Mutational analysis of a minibinder against a cytoplasmic protein

The target is a cytoplasmic protein, or possibly one domain of it: MSHDDPAVTNPGLYRVMFENERVRVLEYRDEPGDRTRPHRHPDSVMVTLSAFRRRVSSGGHSVELALGAGEARWLGAQEHTGENIGDTATHGIFIELKEPGPASAGDGPAPLGPAPARP

The starting design is a 64-residue minibinder: MTFRELLGAFIRRFQVRLRRGDAESKRRFRRRLRIHRRQAEAVPDEEDREAMRFIFDFFARIVR

Every structure and binding outcome described here is predicted by computation rather than measured.

Trial 1, I11M+E50F, is predicted to be strongly deleterious relative to the start. In the starting design, binder I11 rests against target V45, while binder E50 touches target F18 and hydrogen-bonds to target N20. The variant cannot be placed reliably on the target. Phenylalanine cannot make that hydrogen bond, which may contribute, but the two effects are not separable.

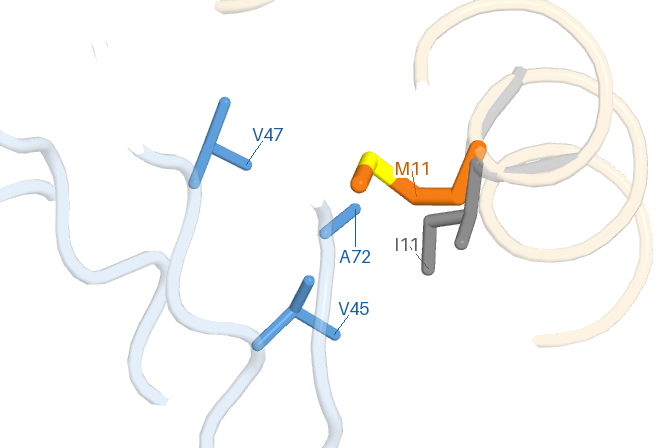
I11M is overlaid on the earlier pose, with the old side chain gray, the new one orange and target V45, V47 and A72 blue. Each close-up shows one of several predicted models, with close polar atoms joined by dashes; the text goes by what most predictions agree on, which may be fewer bonds.

In trial 2, L18A+A51G+F54I+F59I is far inferior by the score. Binder L18, A51 and F59 originally meet target G70, V23 and V47, respectively, and binder F54 covers target M17, F18 and V25. All four replacements are smaller, and no dependable binding mode remains, suggesting that too much nonpolar contact is removed at once.

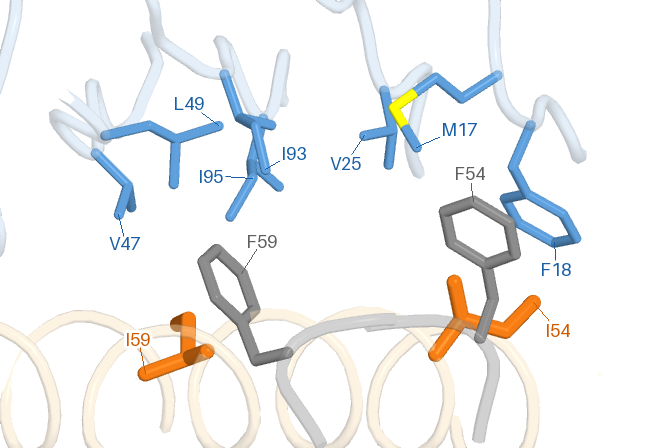
F59I and F54I are shown with target M17, F18, V25, V47 and I93.

Trial 3 introduces A51E+F54E+F58N and is predicted to impair binding severely. Binder F58, on helix 3 with A51 and F54, originally contacts target M17, L49 and I93. The variant's placement is uncertain, plausibly because two carboxylates and an amide are costly to bury against the target's hydrophobic strands.

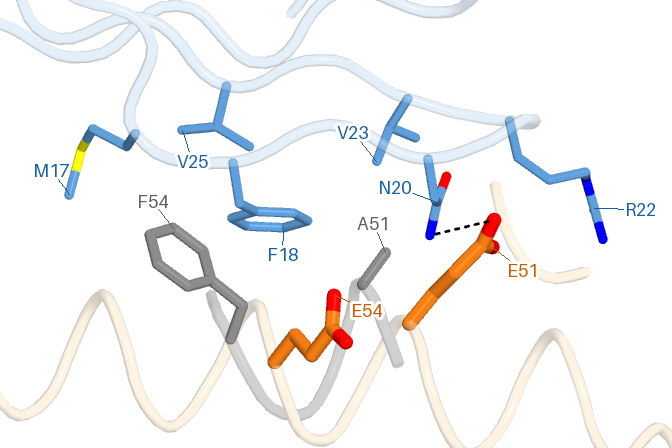
A51E and F54E are shown with target M17, F18, V23 and V25.

Trial 4, I11T, is predicted to be neutral. Threonine retains the contact with target V45 and adds target A72. It is branched like isoleucine, which may explain why it is tolerated. The start remains the running best.

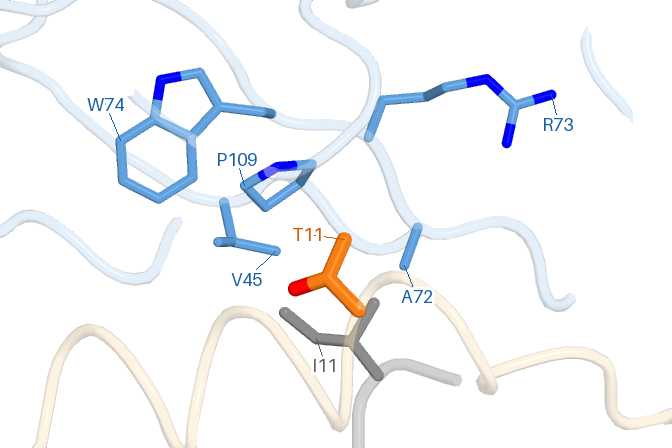
I11T is shown with target V45, A72 and W74.

In trial 5, R4F+D45E+I55F is comparable by the score and is not retained. Binder position 4 exchanges a salt bridge and hydrogen bond with target E99 for packing against target L97. Binder E45 touches target R22 without the former salt bridge, and binder F55 reaches target V25 as well as I95. The binder shifts and its I11 and A51 lose contacts, so gains and losses may cancel.

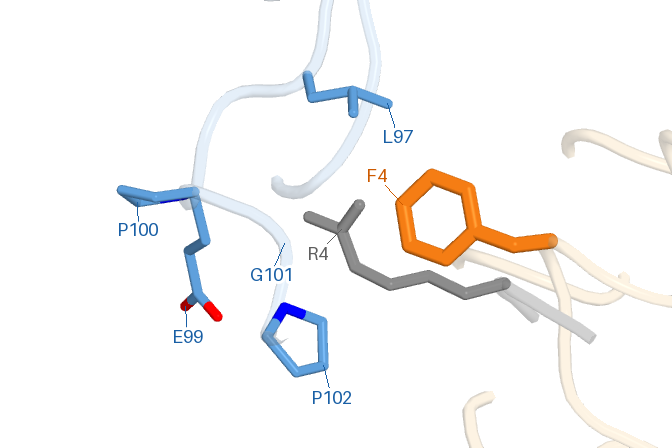
R4F is shown with target L97 and E99.

Trial 6, R4N, is predicted to improve binding and becomes the running best. In place of arginine's bonds to target E99, asparagine hydrogen-bonds to target R22 and lies against target P102. A short, neutral amide appears to suit these loops in this pose, and the E99 salt bridge seems dispensable.

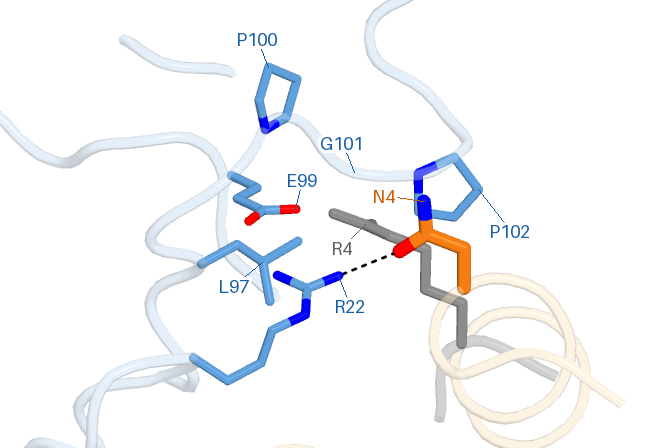
R4N is shown with target R22, E99 and P102.

For trial 7, N4R+Q15R+E47A, the predicted effect is neutral, so binder N4 stays. In a shifted pose, the restored arginine pairs with target D43, hydrogen-bonds to the target E99 backbone and touches target W74, L97 and G101. These gains may be offset, since binder R15 loses glutamine's hydrogen bond to target A72 and, of the hydrogen bonds at binder position 47, only the one from its backbone to target N20 survives.

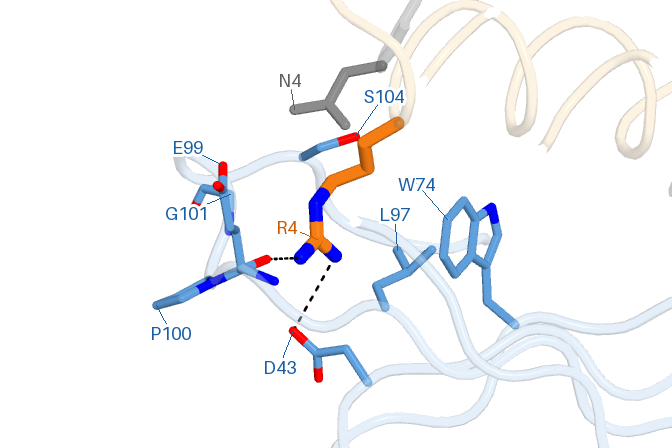
N4R is shown with target D43, W74, L97 and E99.

Trial 8, N4R+R17V+E46P, is superior by the score, and all three mutations are carried forward. Binder R4 contacts target L97 and the E99 backbone, whereas binder V17 and P46 make no persistent contact. The pose changes, bringing binder L7, I11 and F14 against target I95, V47 and L49, respectively, although a few other contacts lapse. Better seating of helix 1 may explain the gain, which cannot be assigned to one mutation.

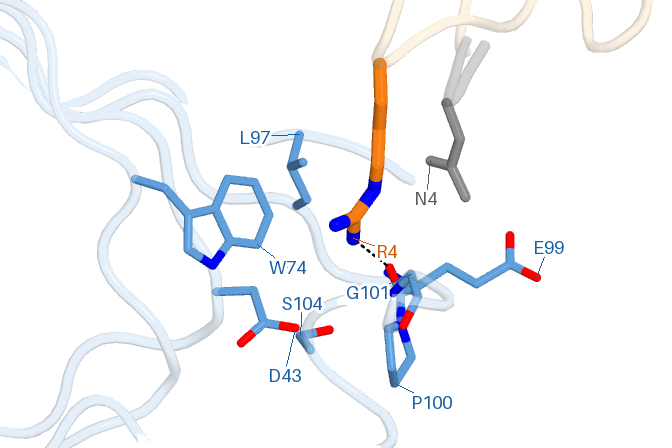
N4R is shown with target L97, E99 and G101.

In trial 9, E47D+F54R is predicted to be highly deleterious, and no credible complex emerges. Aspartate shortens the side chain facing the target's N20–R22 loop, and arginine brings a charge to target M17, F18 and V25. The charge on this nonpolar patch is the likelier cause, though it is not tested alone.

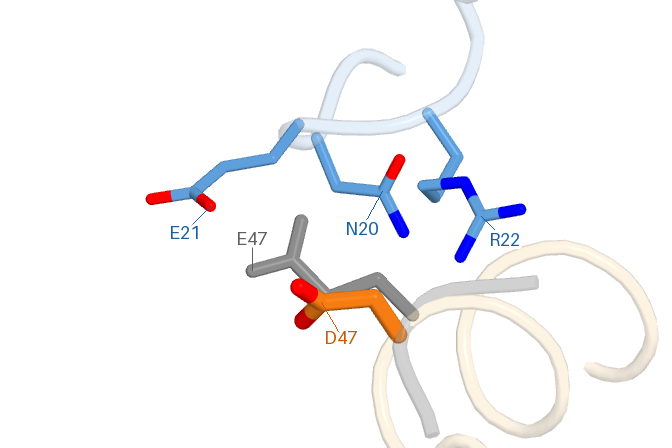
E47D is shown with target N20, E21 and R22.

Trial 10 combines E47R+F58L, is predicted to be beneficial and becomes the running best. Binder E47 sits near the like-charged target E21; arginine forms a salt bridge there instead, despite lying close to target R22. Binder L58 preserves the contacts with target M17 and I93. The charge reversal is a plausible source of the gain, but leucine may also contribute.

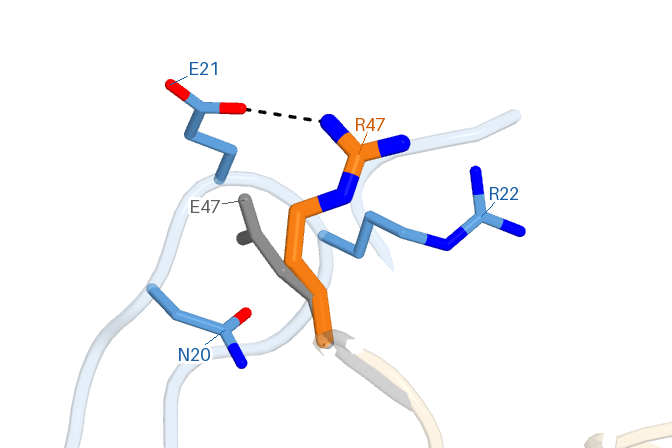
E47R is shown with target N20, E21 and R22.

Trial 11, E24D+L33I+L58F+I62L, is about equal by the score and is not adopted. Binder positions 24 and 33, on helix 2, have no lasting contact with the target. Binder F58 keeps target I93 but loses M17, and binder L62 still meets target L49. This end of helix 3 appears to accept conservative hydrophobic exchanges.

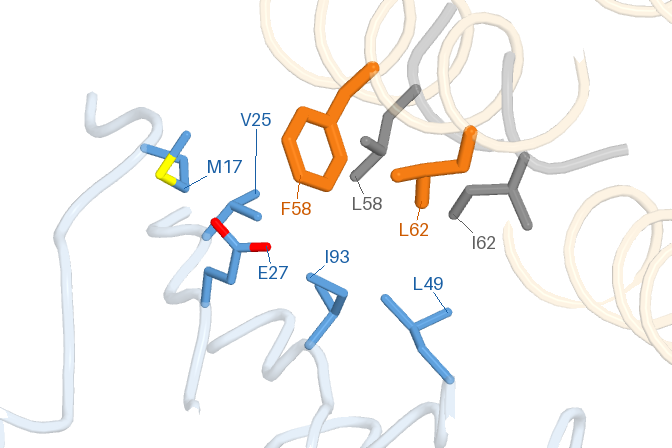
L58F and I62L are shown with target M17, L49 and I93.

In trial 12, G8Y+R47E+F54W is inferior by the score. Binder Y8 only grazes target R118, and binder W54 covers the same residues as phenylalanine, though binder L58 loses target I93. Glutamate at binder position 47 regains hydrogen bonds to the loop but forfeits the salt bridge with target E21. That loss or the extra bulk could be responsible.

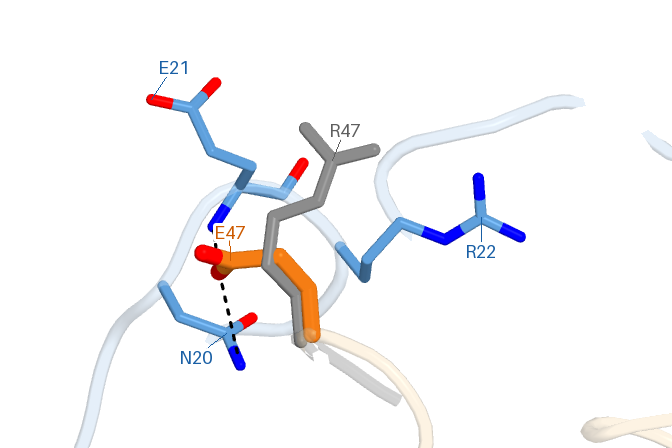
R47E is shown with target N20, E21 and R22.

Trial 13, R47A alone, is predicted to impair binding. Alanine keeps the backbone hydrogen bond to target N20 and still touches target E21, but the salt bridge and the contact with target R22 disappear. Binder R4 also loses its hydrogen bond to target E99. The R47 side chain thus appears useful in this background.

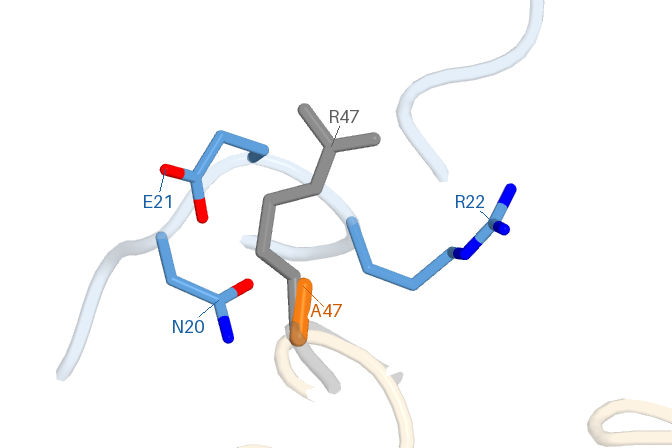
R47A is shown with target N20, E21 and R22.

Trial 14, I55Y, is far inferior by the score. Tyrosine touches target V25 in addition to I95, but binder F3, R4 and D45 lose their packing against target V23, L97 and R22, respectively. Phenylalanine is tolerated here among the mutations of trial 5, so a hydroxyl in a nonpolar site may matter more than ring size.

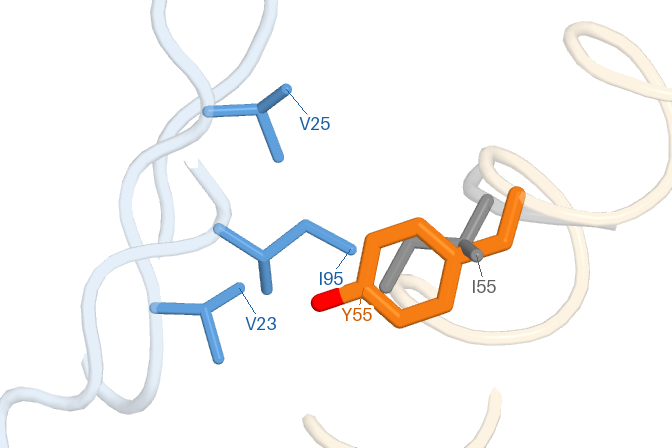
I55Y is shown with target V23, V25 and I95.

In trial 15, F14V+R19E+V43F+R47A is predicted to improve binding, and all four mutations enter the running best. Binder V14 only brushes target V47, where phenylalanine made full contact, and binder E19 and F43 make no stable contact. Binder positions 45 and 47 lose their salt bridges, while binder F3 gains target R22 and binder I11 gains target V47. Since R47A alone is unfavorable, the other three mutations presumably outweigh or alter its effect; the contacts do not clearly show how.

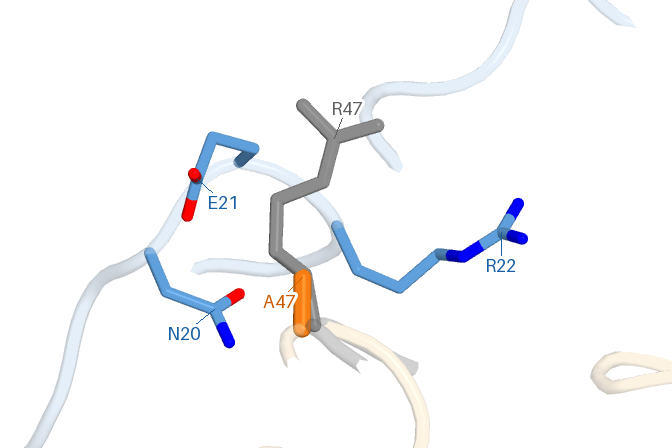
R47A is shown with target N20, E21 and R22.

Trial 16, F3Y+D48L, is predicted to be neutral and is not kept. Binder Y3 trades packing against target R22 and V23 for a hydrogen bond to target E99. Binder L48 touches target R22 without aspartate's salt bridge, but binder D45 resumes its own bridge to that residue, which may compensate.

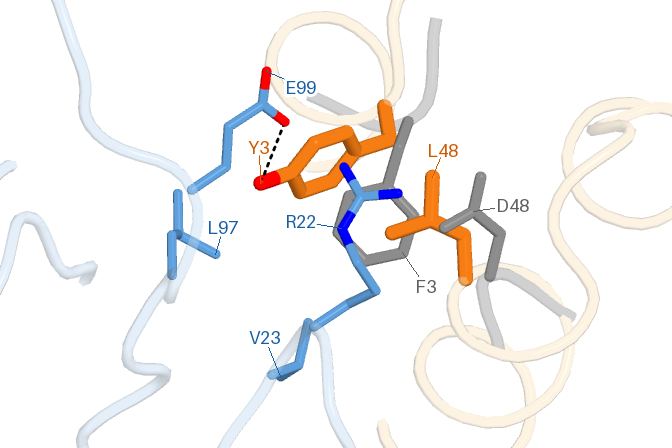
F3Y and D48L are shown with target R22, V23 and E99.

Trial 17, R4T+F54L, roughly matches the running best by the score and does not replace it. Binder T4 gives up target L97, and binder L54 keeps target F18 while losing M17 and V25. Binder I55 and L58 now also reach target F18, perhaps making up for the smaller side chain.

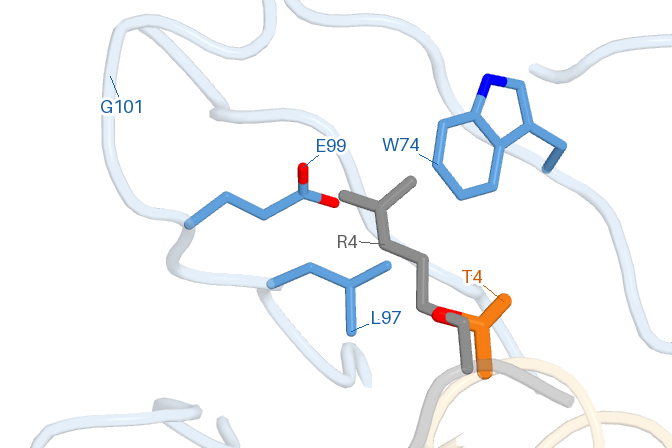
R4T is shown with target W74, L97 and E99.

The best design overall comes from trial 15. It carries F14V+R17V+R19E+V43F+E46P+E47A+F58L, is far superior to the start by the score and has a confidently predicted interface.

Its sequence is: MTFRELLGAFIRRVQVVLERGDAESKRRFRRRLRIHRRQAEAFPDPADREAMRFIFDLFARIVR

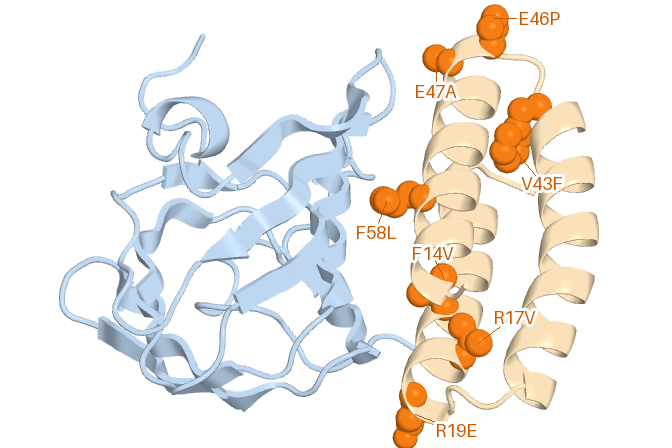
The final complex shows the target in pale blue, the binder in pale orange and side chains that differ from the start as orange spheres.

The predictions favor a binder that covers the target's strands with hydrophobic side chains from two helices. On helix 3, binder A51 meets target V23, F54 covers target M17, F18 and V25, and I55 meets target I95, while binder L58, F59 and I62 extend over target M17, I93, V47 and L49. On helix 1, binder F3, L7, I11 and L18 meet target V23, I95, V45 and G70, respectively. Leucine or phenylalanine appears acceptable at binder positions 54 and 58, as does threonine at 11.

Around this core, the favored design hydrogen-bonds to target N20 through binder E50 and the backbone of position 47, and offers target R22 an acidic partner in binder D48. Binder position 4 accepts varied side chains. Arginine at binder position 47, facing target E21, is preferred to alanine in a direct comparison, although the best design does without it. The predictions disfavor tyrosine at binder position 55 and, on the evidence of combined mutations only, charges at 51 or 54, the I11M+E50F pair, and shrinking several core side chains together.